The target is a CdiI immunity protein domain-containing protein.

Target sequence: MIKLMPDYQCFPLWEYDEFGLVANLNPEDLPISKVLIDKLILWSDMYDETLCLDDPINSAFKSIQDERKFKLLGSELFDLLREELTGQYDVIYQS

Starting binder: MSEKQLKKAFFSYFRQRMRQKFPEEAPQQQNLIFVLTLKTFLAFKPYLSSKEEIRRAVDEFFDEYVNPEFFEEQYREFLAAQ

Modelled complex:
């Protein structure tokens, strides 16, 4: 099972099995298109821009509109991942 | 490997071990735990020039040094430095 979930300074893809978290997955190691790989990396970069290293508890998007845009892009990526990985992996989304 | 690739490999694996060790923490607390844990790891001044060295150093750190008392100590140090 693959979870689409943003986190800071890493890939937004996480492999789970029946025992728990297995790995943070590099999108380039998955059987998905280059276009989708690039979109995932750009989406992850958008999330990284919210990280405040001096005050990490207060890391946030600059506005609710930016957060909503990020979540909409996440939903689009989820649909694309599920389509391109059909029959190979189950995909879930956690924003 | 380029410096950028090594940094990404490092943070990917470090975050993986963080989430395996602290699976129940909320995202905001995960960021604080990450920064504090990372600061402690880097104080050992590890030399990380390959994926294998990253994995070994990070595994040794999390297996041998990171425990519930570690997090509370790091949090106290964070508050003292405010």
């Amino acid at each position: 099972m693959i979870k689409l979930m943003p986190d800071y300074q890493c890939f937004p893809l996480w492999e789970y099995d029946e025992f728990g978290l297995v790995a943070n997955l590099n999108p380039e190691d998955l059987p998905i298109s280059k276009v989708l790989i690039d979109k995932l990396i750009l989406w992850s970069d958008m999330y990284d821009e919210t990280l405040c290293l001096d005050d990490p508890i207060n890391s946030a998007f600059k506005s609710i509109q930016d957060e909503r845009k990020f979540k909409l892009l996440g939903s689009e990526l989820f649909d694309l991942l599920r389509e391109e990985l059909t029959g190979q992996y189950d995909v879930i989304y956690q924003s | 490997m380029s410096e950028k690739q090594l940094k990404k490999a490092f943070f990917s694996y470090f975050r993986q071990r963080m989430r395996q060790k602290f699976p129940e923490e909320a995202p905001q607390q995960q960021n604080l735990i990450f920064v504090l844990t990372l600061k402690t790891f880097l104080a050992f001044k590890p030399y990380l020039s390959s994926k294998e060295e990253i994995r070994r150093a990070v595994d040794e750190f999390f297996d041998e040094y990171v425990n519930p008392e570690f997090f509370e100590e790091q949090y106290r140090e964070f508050l003292a430095a405010q």

Every structure and binding outcome described here is predicted by computation, and none is measured.

What happens in round 1, when K8F puts an aromatic ring in the binder's first helix?

Prediction: The variant ranks far lower than the start, which is retained. Binder Lys8 hydrogen-bonds to the backbone of target Cys10 and lies against Cys10 and Phe11. Phenylalanine's side chain cannot make that bond and may be too bulky here, although the variant's placement is too uncertain to tell.

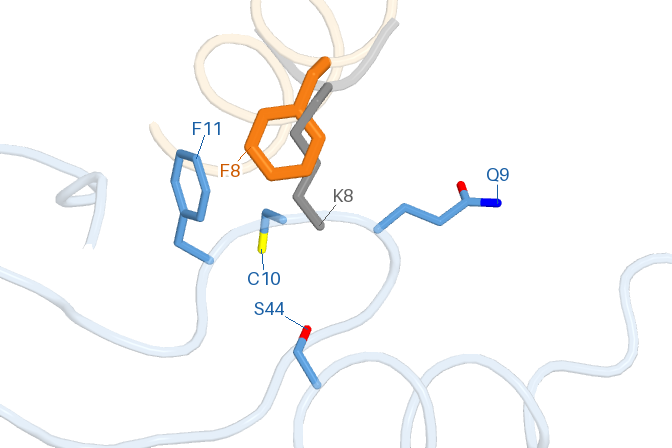
K8F beside target Gln9, Cys10, Phe11 and Ser44, with the old side chain gray, the new one orange and target residues blue. Each close-up shows one of several predicted models, with close polar atoms joined by dashes; the description keeps to bonds found in a majority of the models.

Round 2 combines K8G and R15P in the same helix. How does the pair fare?

Prediction: It is expected to hurt and is dropped. Besides Lys8, the binder gives up Arg15, which forms a salt bridge with target Asp7 and a hydrogen bond to the Tyr8 backbone. No reliable binding arrangement emerges. Glycine and proline both tend to destabilize helices, so either could contribute.

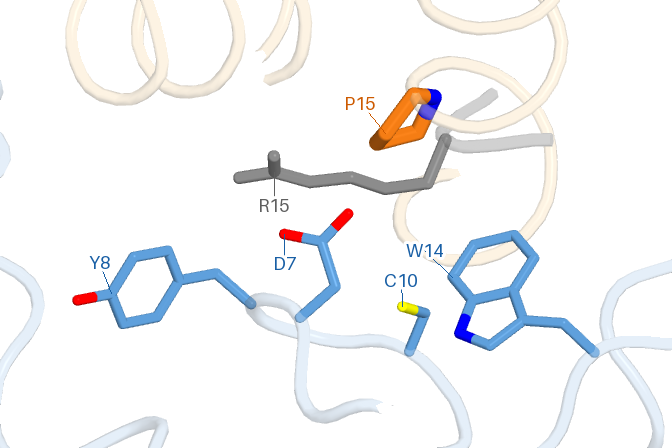
R15P, overlaid on the earlier design's pose, near target Asp7, Tyr8, Cys10 and Trp14.

What does Q30K, in the binder's third helix, do in round 3?

Prediction: It ranks higher and becomes the best design so far. Gln30 has no consistent partner, whereas Lys30 hydrogen-bonds to target Tyr47 and the Pro6 backbone while resting against Asp7. A long, positive side chain plausibly suits this cluster of oxygen atoms.

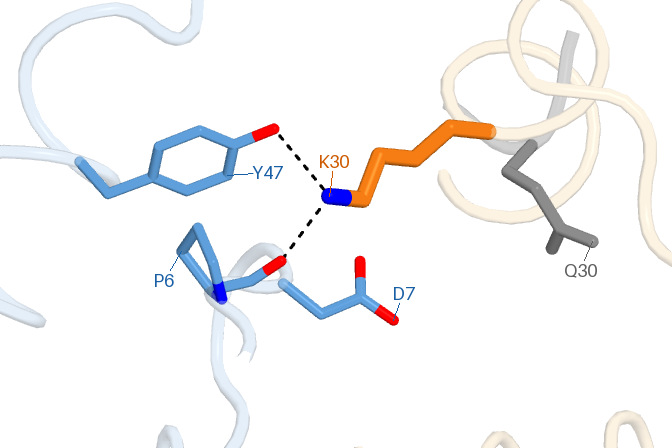
Q30K with target Pro6, Asp7 and Tyr47.

How do K30G and F34Y, both in the third helix, perform in round 4?

Prediction: The variant is far inferior by the score, so Lys30 and Phe34 stay. Glycine removes the lysine's hydrogen bonds, while tyrosine adds a hydroxyl to a ring that sits against target Tyr8, Gln9, Leu51 and Leu53. The complex cannot be modelled confidently, and neither substitution can be singled out.

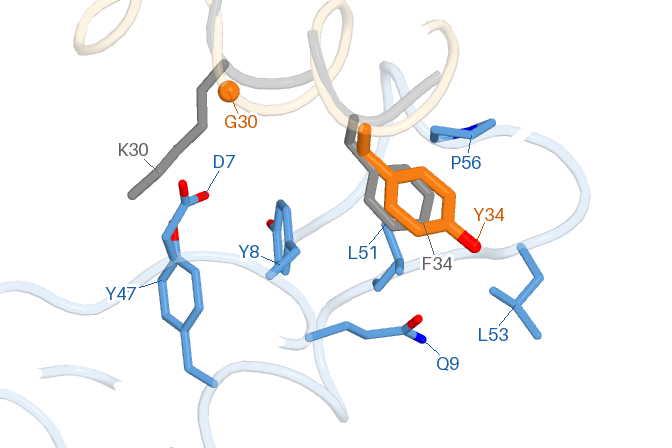
K30G and F34Y amid target residues including Asp7, Tyr8, Tyr47 and Leu51.

Round 5 makes R19N in the first helix. What follows?

Prediction: This is expected to hurt badly and is not kept. Binder Arg19 stretches along target Met5, Trp14 and Leu21 and forms a salt bridge with Asp7. Short, neutral asparagine probably cannot fill either role, though there is no trustworthy pose to confirm it.

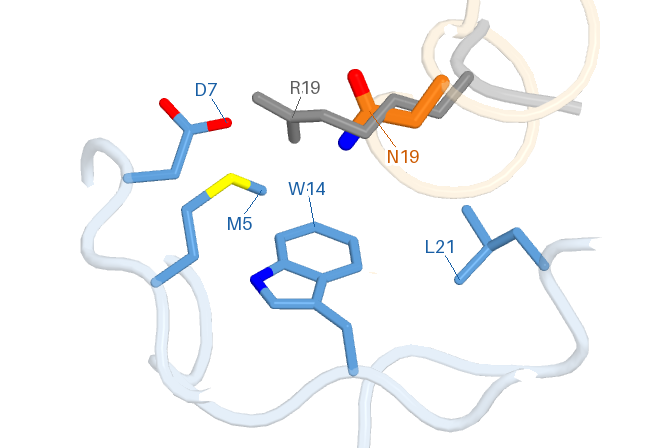
R19N with target Met5, Asp7, Trp14 and Leu21.

What comes of round 6, with P27Q in the second helix and N31P in the third?

Prediction: The pair is superior by the score, and both carry forward. Gln27 only grazes target Met5 and Gln94, where Pro27 has no steady contact. Pro31 keeps Asn31's packing against target Pro56 and Ile57 but loses its hydrogen bond to the Pro56 backbone. Proline may suit this nonpolar patch, but the credit cannot be divided.

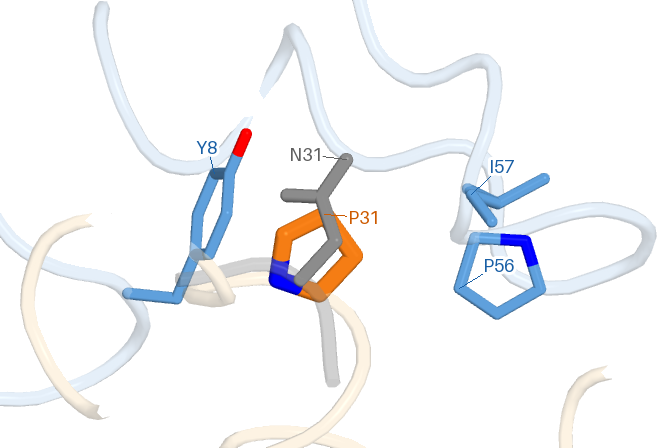
N31P beside target Tyr8, Pro56 and Ile57.

In round 7, F34A trims a third-helix ring to a methyl group. Where does it rank?

Prediction: It ranks higher, and Ala34 is adopted. Alanine still touches target Tyr8 and Leu51 but no longer reaches Gln9 or Leu53. Meanwhile binder Pro31 gains contact with target Ser59, and binder Val35 with target Leu53. The smaller side chain may let the helix settle more comfortably against this loop.

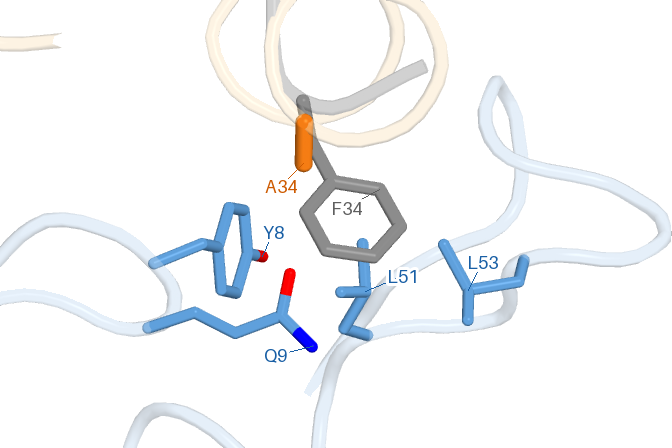
F34A with target Tyr8, Gln9, Leu51 and Leu53.

What is the effect of R15V, in the first helix, in round 8?

Prediction: It is expected to help and joins the best design so far. Val15 touches only target Cys10, giving up arginine's salt bridge to Asp7 and its contacts with Tyr8. Those losses do not explain the gain. Possibly a third positive charge is unnecessary where binder Arg19 and Lys30 already meet target Asp7.

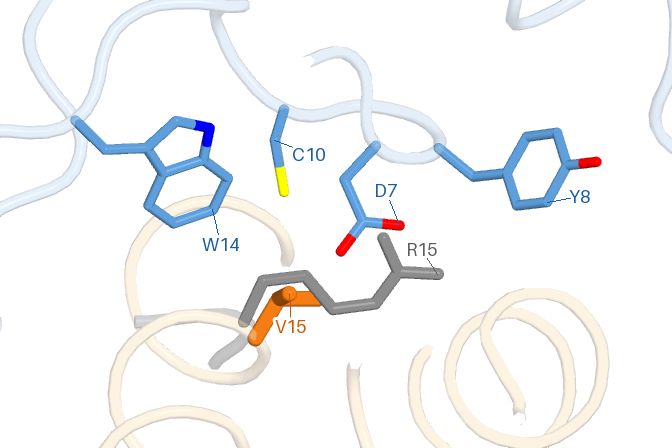
R15V near target Asp7, Tyr8, Cys10 and Trp14.

Round 9 lengthens a third-helix side chain with V35I. How does it compare?

Prediction: The ranking is about the same, and Val35 remains. Both side chains lie against target Pro56, and isoleucine also reaches Leu53. The added nonpolar contact brings no evident advantage.

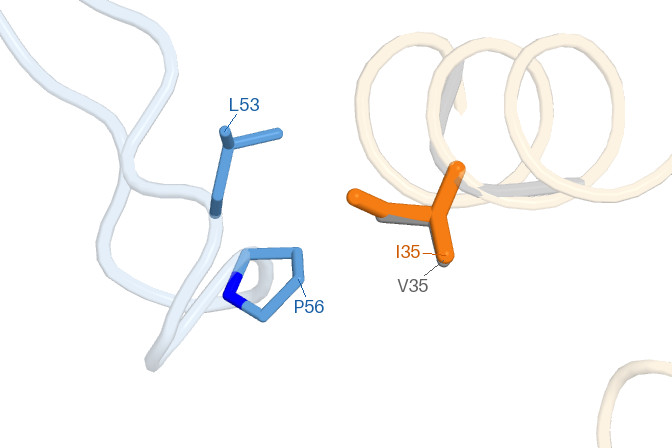
V35I with target Leu53 and Pro56.

How does the first helix take S12L in round 10?

Prediction: The variant is inferior by the score, so Ser12 stays. Serine hydrogen-bonds to target Asn24, whereas leucine leans on Cys10 and Phe11. Binder Gln16 also loses its bond to the target's Val22 backbone. The new packing apparently fails to repay these polar links to the strand.

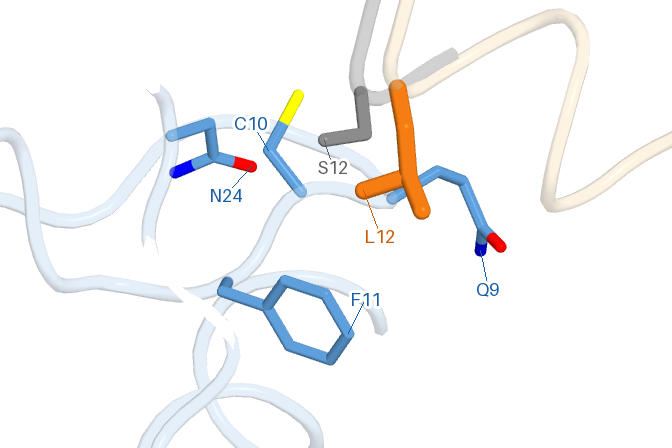
S12L among target Gln9, Cys10, Phe11 and Asn24.

Round 11 introduces F70W in the fifth helix. What is the result?

Prediction: It ranks higher and is carried forward. Neither Phe70 nor Trp70 makes a consistent contact with the target, so the interface contacts leave this improvement unexplained.

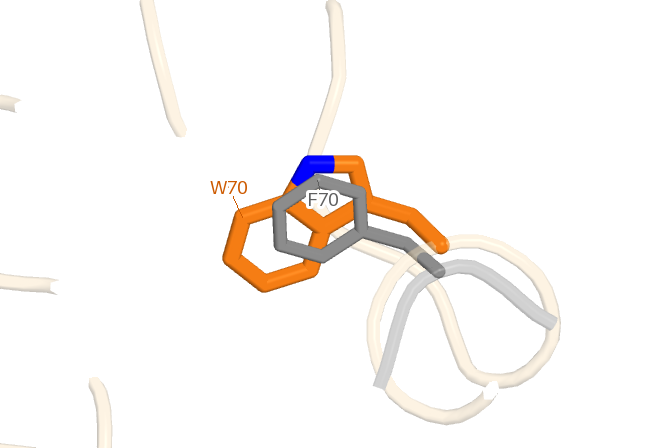
F70W, with no target residue close enough to draw.

What does P31T do to the third helix's fit in round 12?

Prediction: The variant is roughly level by the score, and Pro31 is retained. Threonine preserves the contacts with target Tyr8 and Pro56 and adds Leu51, while binder Phe78 loses touch with target Ile57. Proline's ring therefore seems dispensable when another compact residue takes its place.

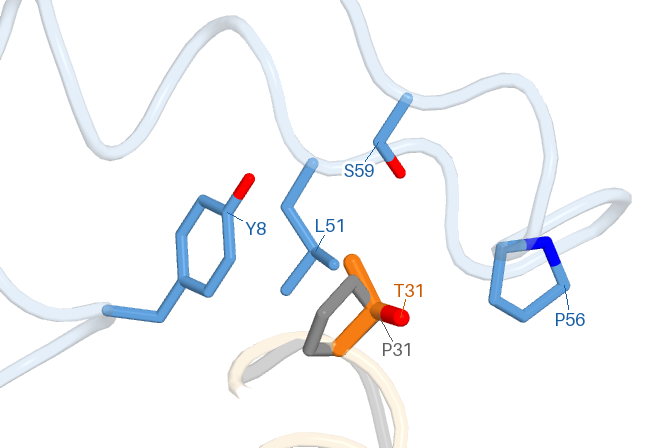
P31T with target Tyr8, Leu51, Pro56 and Ser59.

Round 13 places negative charges in the first and second helices with Q16E and Q27E. How do they fare?

Prediction: Together they make little difference, and neither is kept. Gln16 hydrogen-bonds to the target backbone at Val22 and Asn24, while Glu16 keeps only the Asn24 bond. Glu27 turns a glancing contact with target Gln94 into a hydrogen bond, and binder Lys8 loses its bond to the target's Gln9 backbone.

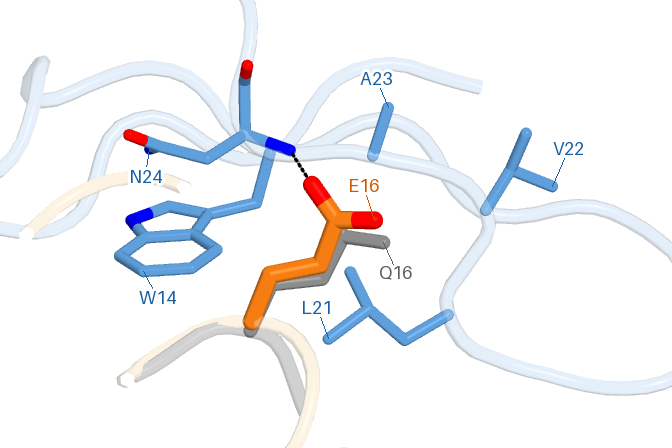
Q16E beside target Trp14, Leu21, Val22, Ala23 and Asn24.

Where does R19P, in the first helix, rank in round 14?

Prediction: It ranks far lower, leaving Arg19 in place. Proline merely brushes target Leu21, without the Asp7 salt bridge or the packing against Met5 and Trp14. Neighbouring binder Gln20 also loses its hold on target Leu21. Helix distortion may contribute, but the drop with R19N as well suggests that arginine's reach and charge matter.

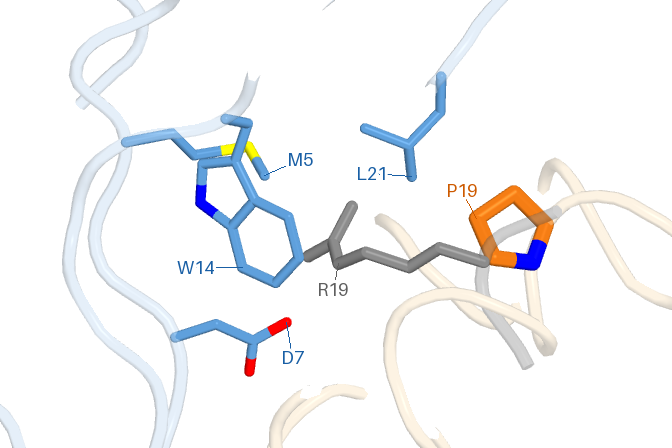
R19P with target Met5, Asp7, Trp14 and Leu21.

What happens with P46K, farther along the third helix, in round 15?

Prediction: It is expected to be about neutral, and Pro46 stays. Neither residue steadily engages the target, which fits the lack of change.

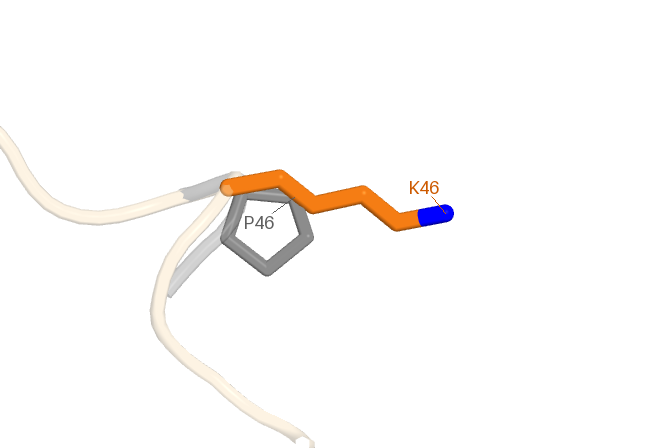
P46K, with no target residue near enough to be shown.

Round 16 makes Q16E on its own. How does it compare?

Prediction: It ranks about level with the best design so far, which keeps Gln16. Glutamate retains contact with target Ala23 and the bond to the Asn24 backbone, but loses the Leu21 contact and the Val22 bond. Unlike glutamine, charged glutamate has no side-chain hydrogen-bond donor, a difference this position appears to tolerate.

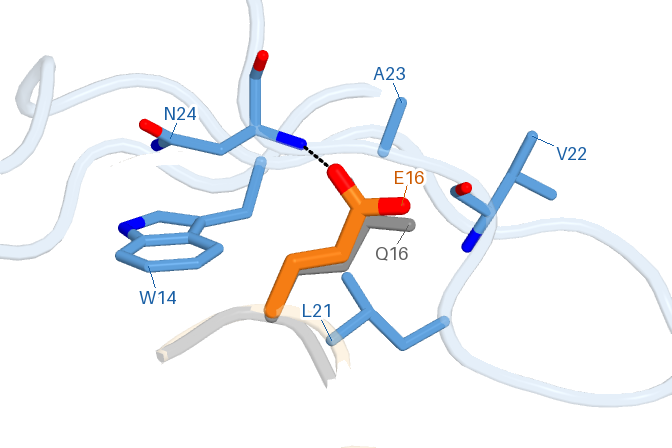
Q16E alone, near target Trp14, Leu21, Val22, Ala23 and Asn24.

The best design overall carries R15V, P27Q, Q30K, N31P, F34A and F70W. It ranks far higher than the start, and its interface is predicted with confidence.

Final binder: MSEKQLKKAFFSYFVQRMRQKFPEEAQQQKPLIAVLTLKTFLAFKPYLSSKEEIRRAVDEFFDEYVNPEWFEEQYREFLAAQ

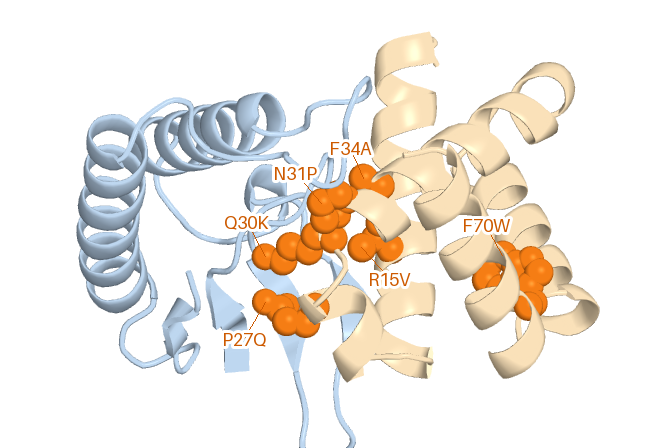
The whole final complex, with the target pale blue, the binder pale orange and side chains that differ from the start as orange spheres.

The predictions favor a binder that meets this target mainly through its first and third helices. In the first, they favor long, positive side chains at two positions: Lys8 against the target's Gln9 to Phe11 loop, and Arg19 across target Met5 and Trp14 to Asp7. Position 12 does better with small, polar serine facing target Asn24, and position 15 with compact valine against target Cys10. Binder Gln16 and Gln20 add bonds to the target backbone, though glutamate serves about equally at 16.

In the third helix, the predictions favor Lys30 reaching target Pro6, Asp7 and Tyr47. Modest side chains then cover the target's Tyr8, Leu51 and Pro56: proline or threonine at 31, alanine at 34, and valine or isoleucine at 35. Binder Leu38, Phe78 and Gln82 extend this contact to target Leu53 and Ile57 but are untested, and binder Trp70 is preferred for no visible reason.

The changes to avoid are shortening Arg19, putting phenylalanine at 8 or leucine at 12, and the pairs K8G with R15P and K30G with F34Y. Extra contact alone is no guarantee of better predicted binding, since smaller side chains rank higher at both 15 and 34.